# Mutating a minibinder against a Micromonospora flavin reductase

The target is a flavin reductase from Micromonospora.

Target sequence: MPRRHLPMRPAWLCRVCAAQWPCPAAQLDLPTEFHGHTVALAFYLAALMHEAMDDMYRLGGRPDPAAMHARFLGWLSPTRQSRGTERPPTLPEFRQNRP

Starting binder sequence: MSFKEKREKLKKKLEEAKEEFMKETKKNPDSRDVNFYADAVIPLRSAIVGVGRFSKELVLNYAQKSKRYLEKLPGKSYVKDLEKIIEEIKEILK

The two are predicted to dock like this:
């Protein structure tokens, strides 16, 4: 089965469906491949996110770190309270949850 | 030292601390402490990516987020290593 939904560097598009990686299929496949080991999965995705940021900077881009965190990691723990996530208080203007 | 060299040095220190921590993850892969440490590593690595690239305030916000998680952990060497990285970032940005 050679058609796994893996990223193509440096564009970070899925090699199968051409969506931005992690594509919807990768988001379904990865938790199963990691057997529910959430820390290992988070480290894997975060490492790729940081490589993507570096690739984008090398190519002259200016990635928004909050958007990159949301893209690569934001789907991992979609509970209401988020699993100890660090949703930065940079969400919409009236998230006045300023500590 | 250039910002690129500083980022690479800090990245290497972080990877070394992570390697030590990953041995603990094998024993208890989803324990509270393992999750808090992961939640500390991820924003700290983003702070490192941002040294010389993001605003100073944004880098320090990511570093401080990491520190808040570390404060909830026992003083193991791999936790102290991350705290040292945070202090190095603060010194670079002075």
């Amino acid at each position: 089965m050679p058609r796994r939904h893996l990223p193509m560097r440096p564009a970070w598009l899925c090699r199968v469906c051409a969506a931005q990686w992690p594509c919807p299929a990768a988001q379904l496949d990865l938790p199963t491949e990691f057997h529910g080991h959430t820390v290992a999965l988070a480290f894997y995705l975060a490492a790729l996110m940081h490589e993507a940021m570096d690739d984008m900077y090398r190519l002259g881009g200016r990635p928004d770190p909050a958007a990159m965190h949301a893209r690569f990691l934001g789907w991992l723990s979609p509970t209401r309270q988020s699993r100890g996530t660090e949703r930065p208080p940079t969400l919409p203007e009236f998230r006045q949850n300023r500590p | 030292m250039s910002f690129k060299e500083k980022r690479e040095k800090l990245k290497k220190k972080l990877e070394e601390a992570k390697e030590e921590f990953m041995k603990e993850t094998k024993k208890n892969p989803d324990s509270r402490d393992v999750n808090f440490y992961a939640d500390a590593v991820i924003p700290l690595r983003s702070a490192i990516v941002g040294v010389g690239r993001f605003s100073k305030e944004l880098v320090l916000n990511y570093a401080q987020k990491s520190k808040r998680y570390l404060e909830k952990l026992p003083g193991k060497s791999y936790v102290k290593d991350l705290e040292k990285i945070i202090e190095e970032i603060k010194e670079i940005l002075k």

Every structure and every effect on binding described here comes from a computational prediction, not from a measurement.

## Step 1: S46L

With S46L, the binder is predicted to bind far more weakly. S46, on the binder's second helix, forms a hydrogen bond with target H69. Leucine has no hydroxyl to keep that bond, which may matter in this sequence, but the variant cannot be placed reliably on the target, so the cause is uncertain. The starting design remains the parent sequence, the one on which the next mutation is made.

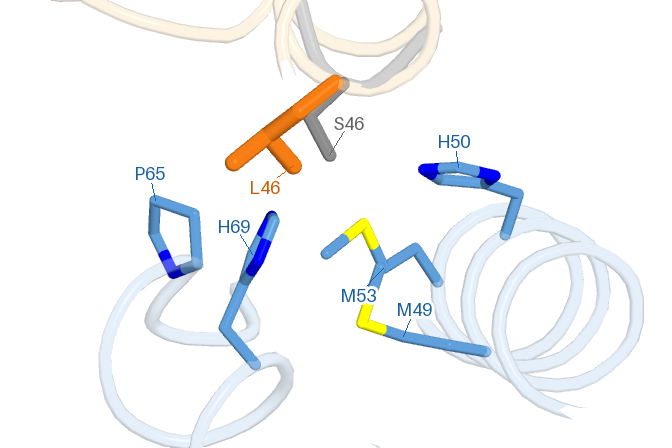
S46L laid onto the parent's pose near target M49, P65 and H69, with the old side chain gray, the new one orange and target residues blue. The close-ups each come from a single predicted structure, whose polar contacts are dashed; the text follows the consensus of the predictions, so the two can differ.

## Step 2: V34A

The predicted effect of V34A is strongly negative. Binder V34, also on the second helix, rests against target V39. Alanine has two fewer carbons to offer this hydrophobic contact, which the starting design may depend on. No dependable pose emerges to check that idea, and the parent sequence is unchanged.

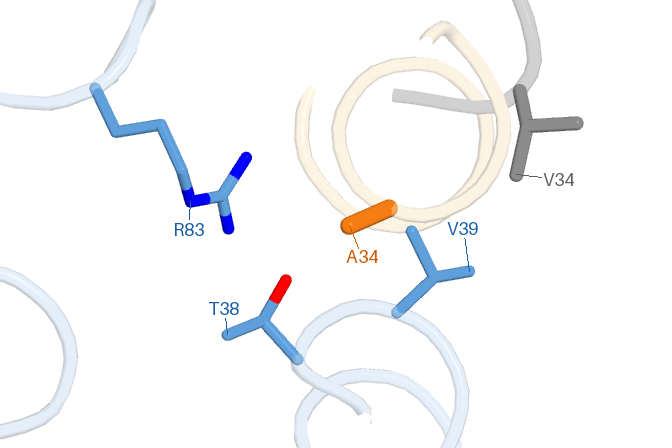
V34A superimposed on the parent's pose, beside target T38, V39 and R83.

## Step 3: T25D

Predicted binding is much weaker with T25D, and the mutation is dropped. T25, on the binder's first helix, has no persistent contact with the target, and the aspartate variant has no well-defined placement. The contacts do not explain this loss.

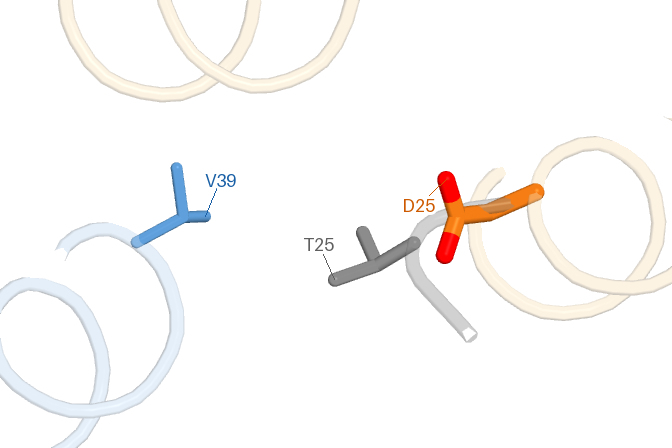
T25D overlaid on the parent's pose, with target V39.

## Step 4: V34R

V34R is predicted to bind far more weakly and is not kept. It replaces the compact hydrophobic group touching target V39 with a long, charged one, and the modelled complex becomes uncertain. Arginine is plausibly a poor match for this nonpolar neighbor in both size and chemistry.

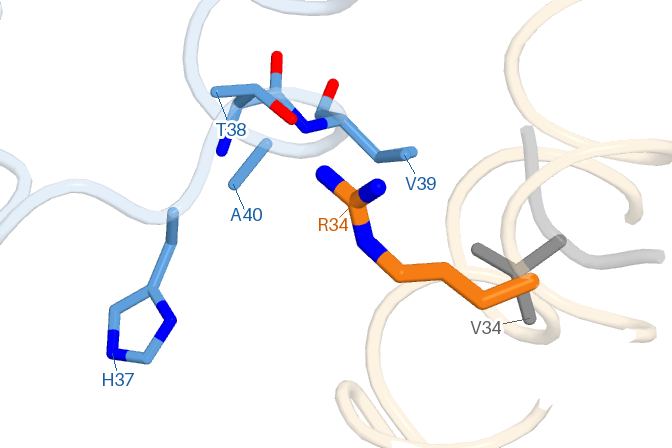
V34R laid onto the parent's pose, near target H37, T38, V39 and A40.

## Step 5: T25Y

T25Y has a large negative predicted effect, so threonine stays. Again there is no steady contact to lose and no reliable new pose to inspect. Since a small acid and a large aromatic both fare badly, binder position 25 may have a role in shaping the binder itself.

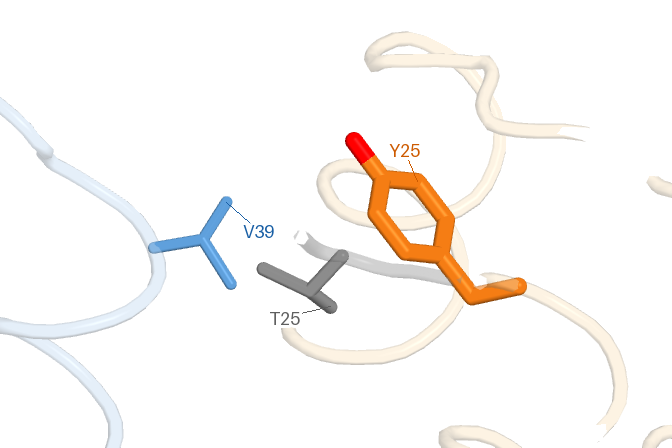
T25Y superimposed on the parent's pose, with target V39.

## Step 6: D30H

The D30H variant is predicted to bind more tightly and becomes the parent sequence. D30, in the loop between the binder's first two helices, hydrogen-bonds to both the backbone and the side chain of target T38. Histidine gives up these bonds without finding a steady partner. The binder shifts, and its N35 also loses a hydrogen bond to target R83.

The lost bonds do not explain the gain. One possibility is that aspartate holds the binder in a less favorable orientation.

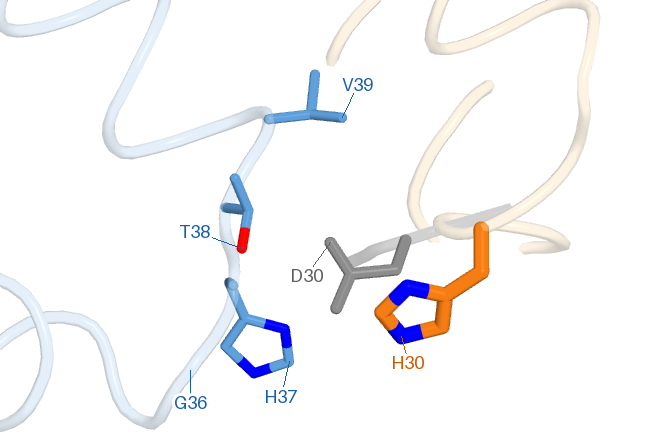
D30H beside target G36, H37, T38 and V39.

## Step 7: V34A/S46L

Together, V34A/S46L make predicted binding much stronger, and both are carried forward. Binder A34 keeps the contact that valine makes with target V39. In the parent sequence, binder S46 now only grazes target M49 and P65, whereas leucine sits against M49, a natural hydrophobic partner.

Each mutation alone is strongly unfavorable in the starting design. Here they have both each other and H30, so neither can take the credit. Perhaps the shifted pose, in which serine no longer bonds to target H69, leaves leucine something to gain and little to lose.

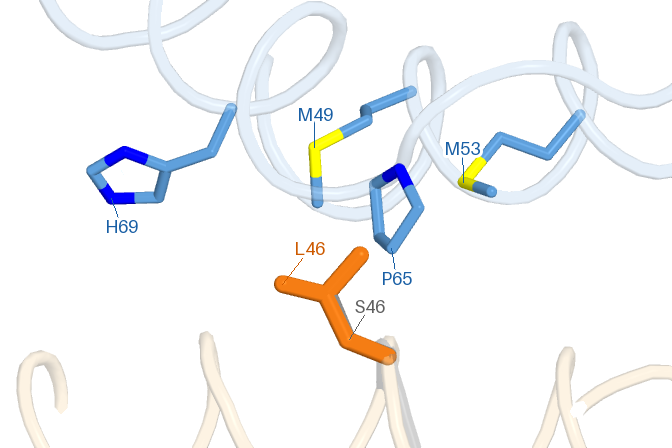
S46L near target M49, M53, P65 and H69, with the old binder laid onto the new pose.

## Step 8: E8R/Y37D

For E8R/Y37D, the predicted effect is strongly negative, and neither is retained. E8, on the binder's first helix, lies near the like-charged target D54, so arginine could in principle relieve a repulsion. Y37, on the second helix, lies against target F43, and aspartate is a poor substitute for its ring. Losing that packing is a plausible cause, but the variant has no trustworthy pose and the two mutations are not separated.

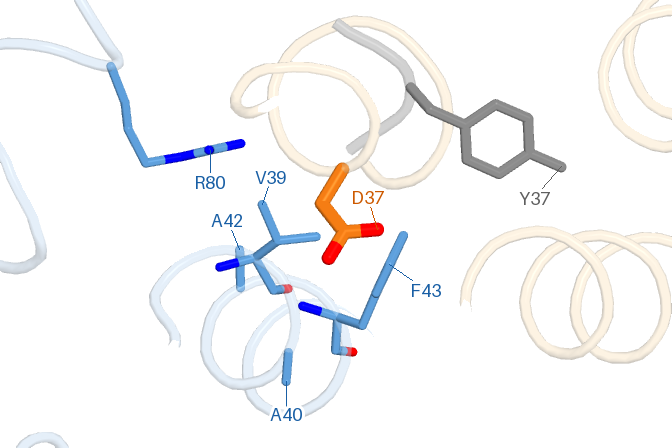
Y37D overlaid on the parent's pose, near target V39, F43 and R80.

## Step 9: N35K

N35K makes predicted binding far weaker and is discarded. In the parent sequence, N35 on the binder's second helix hydrogen-bonds to target R80. Lysine cannot accept a hydrogen bond from arginine and would bring two positive charges together. That explanation is an inference, since the variant's placement is unresolved.

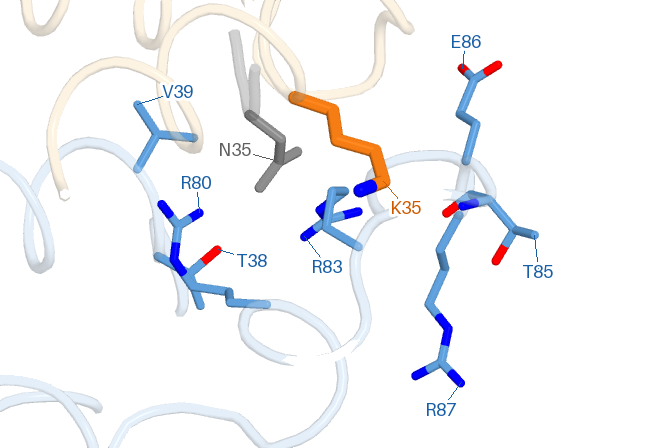
N35K laid onto the parent's pose, with target residues including V39, R80 and R83.

## Step 10: H30D

With H30D, the binder is predicted to bind much more weakly, so histidine stays. By now binder H30 rests against target H37, and restoring aspartate leaves no convincing bound arrangement. This agrees with step 6 and suggests that a largely neutral ring suits this loop position better than a short acid.

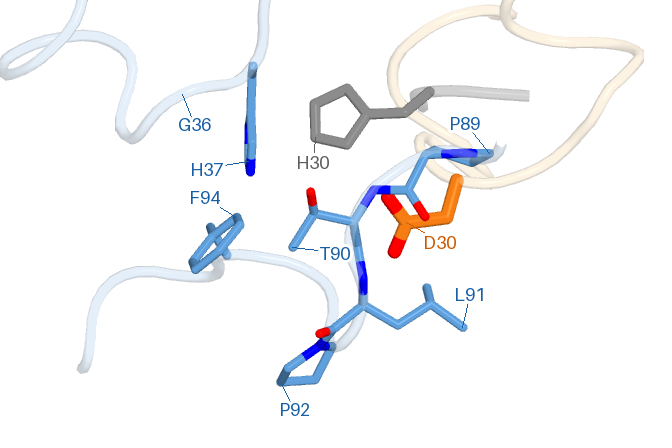
H30D superimposed on the parent's pose, with target residues including G36, H37 and F94.

## Step 11: L46V

The predicted effect of L46V is negative, and leucine is retained. Binder L46 reaches target M49, while valine only brushes M49 and P65, and the binder moves. Both side chains are hydrophobic, so the difference probably lies in reach: valine is one carbon shorter and branches closer to the backbone.

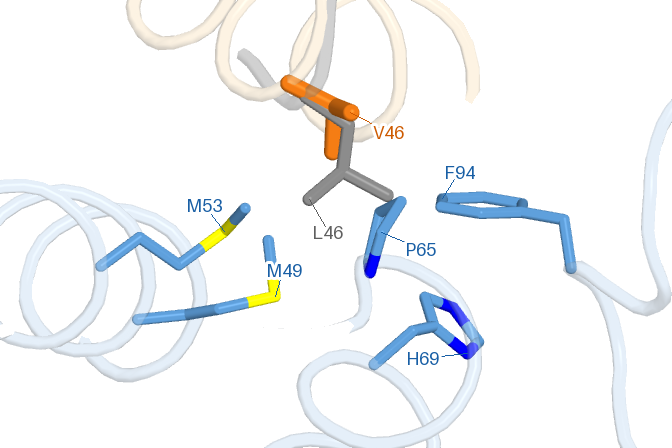
L46V among target M49, M53, P65, H69 and F94.

## Step 12: F21H

Predicted binding is far weaker with F21H, which is set aside. F21, on the binder's first helix, is one of several side chains gathered around target F43. Histidine keeps a ring but is smaller and more polar, and the variant cannot be positioned with confidence. This patch appears to need hydrophobic surface, not just a flat ring.

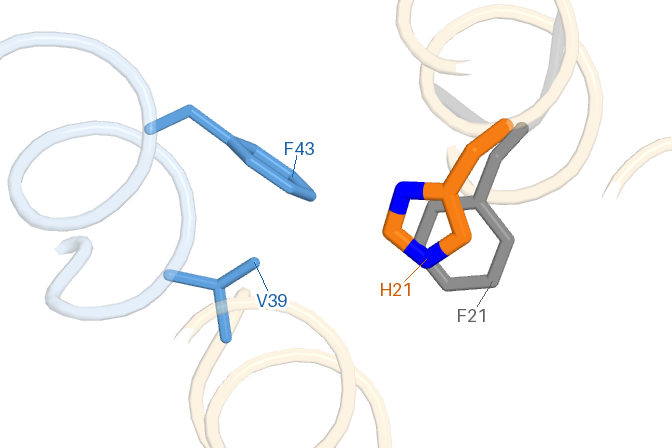
F21H overlaid on the parent's pose, beside target V39 and F43.

## Step 13: I48S

I48S is predicted to bind much more weakly, leaving the parent sequence as it is. I48, on the binder's second helix, contacts target H50, and the serine variant has no reliable pose. A small polar residue removes most of the nonpolar bulk here, which could disturb the binder's own packing as well as the interface.

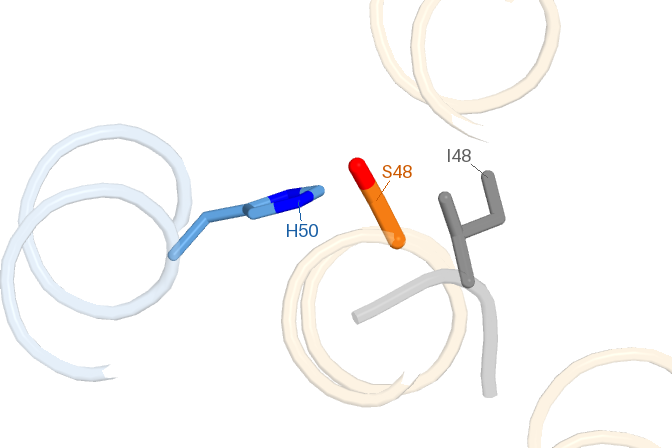
I48S laid onto the parent's pose, next to target H50.

## Step 14: K11N

K11N leaves predicted binding about the same and is not adopted. K11, on the binder's first helix, lies against target H50 and forms salt bridges with target E51 and D54. Asparagine keeps only the H50 contact. Binder E8 also ceases to sit near target D54, so relief of that repulsion may offset the lost bridges.

Binder I48 loses its contact with target H50 too, suggesting that this contact alone does not account for step 13.

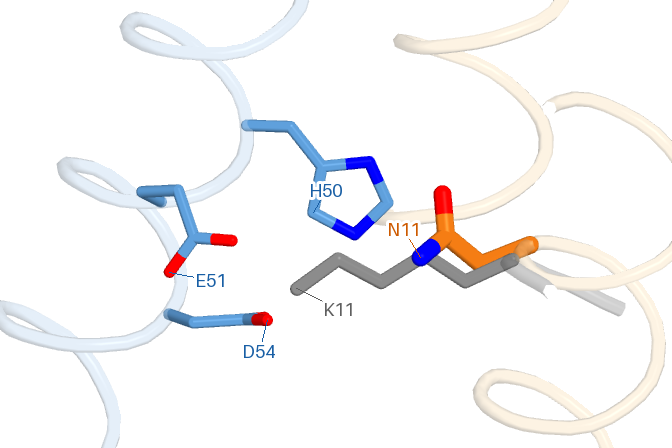
K11N with target H50, E51 and D54.

## Step 15: H30S/A38Q

The pair H30S/A38Q has a large negative predicted effect and is dropped. Serine removes the ring that meets target H37. On the binder's second helix, glutamine puts a longer, polar side chain where A38 fits against target F43. Either could be responsible, and with no dependable pose or single mutants their effects cannot be told apart.

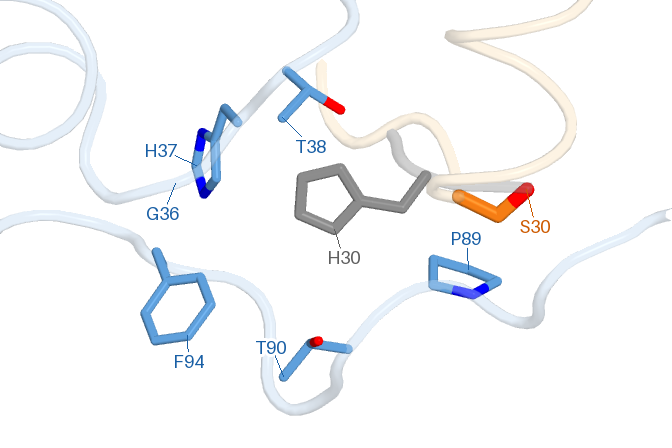
H30S superimposed on the parent's pose, with target residues including G36, H37 and T38.

## Step 16: K18W

With K18W, predicted binding is essentially unchanged, and lysine stays. K18, on the binder's first helix, already touches target F43. Tryptophan does too, but the pose shifts and binder M22 loses its contact with that ring. The larger side chain may simply trade one contact for another.

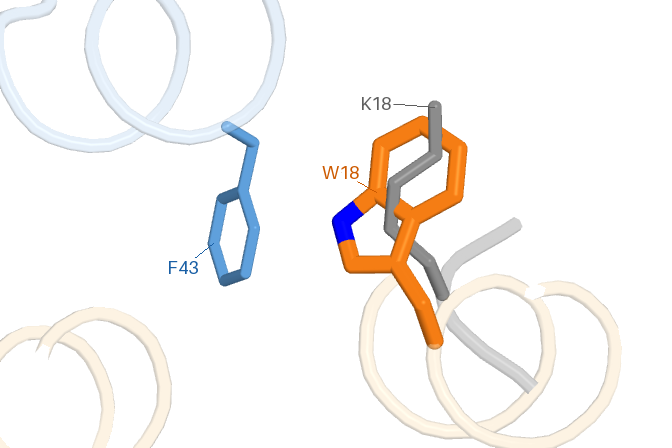
K18W beside target F43.

## Step 17: A34Y

The A34Y variant is predicted to bind far more weakly and is not kept. Binder A34 sits against target V39, whereas tyrosine meets target T38 in a displaced pose. Binder A38 loses target F43, and binder D39 loses its salt bridge with target R80. The bulky ring probably pushes this end of the helix out of place, consistent with the result for arginine in step 4.

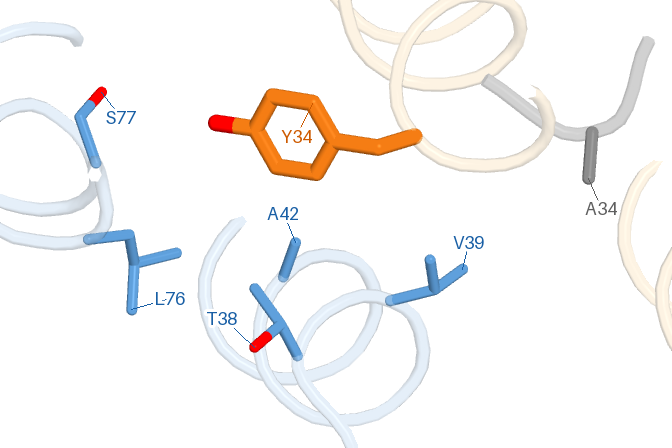
A34Y near target T38, V39 and A42, with the old binder laid onto the new pose.

## Step 18: P43H

Predicted binding is stronger with P43H, and the mutation is kept. P43, within the binder's second helix, has no steady target contact. Histidine makes only glancing contact with target H69, and the pose shifts. So light a touch hardly explains the gain. Proline lacks the backbone NH used in helical hydrogen bonding, so replacing it may let the helix present its other side chains better.

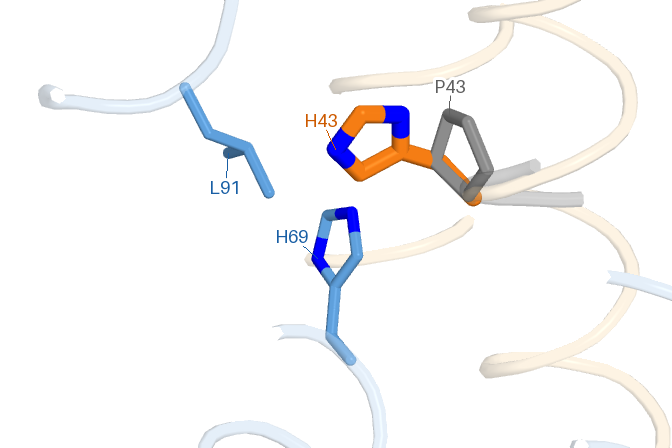
P43H with target H69 and L91.

## The final design: D30H/V34A/P43H/S46L

The best design of the series carries D30H/V34A/P43H/S46L. It is predicted to bind far more tightly than the start, with a confidently modelled interface.

Final binder sequence: MSFKEKREKLKKKLEEAKEEFMKETKKNPHSRDANFYADAVIHLRLAIVGVGRFSKELVLNYAQKSKRYLEKLPGKSYVKDLEKIIEEIKEILK

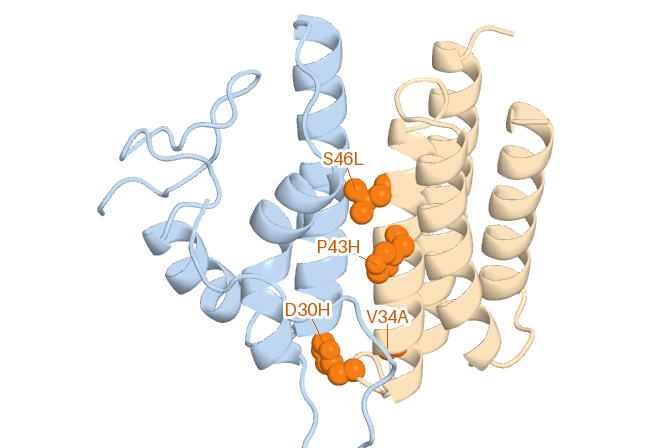
The whole final complex, with the target pale blue, the binder pale orange and side chains that differ from the start as orange spheres.

## What this target wants from a binder

The predictions favor a largely hydrophobic surround for target F43, supplied by binder K18, F21, M22, Y37, A38 and V41. The clearest evidence is for F21, since polar replacements at 37 and 38 occur only in double mutants. Extra bulk at 18 brings no predicted gain.

Nearby, they favor a small side chain at binder position 34 against target V39, and histidine at 30, which in the final model hydrogen-bonds to target H37 and touches V39.

A second patch spans target M49, H50, M53, Y57, P65 and H69, covered by binder I42, R45, L46, I48, V49, R53, F54 and Y62. Here the predictions favor isoleucine over serine at 48, histidine over proline at 43 and, alongside H30 and A34, the reach of leucine at 46. Binder K11 and R53 pair with the target's acidic residues, although the K11 salt bridges appear dispensable.

The predictions disfavor bulky residues at binder position 34, aspartate at 30, lysine at 35 near target R80, aspartate or tyrosine at 25, and added polarity around target F43. These preferences depend on context: V34A and S46L are each unfavorable in the starting design, yet strongly favorable together once H30 is present.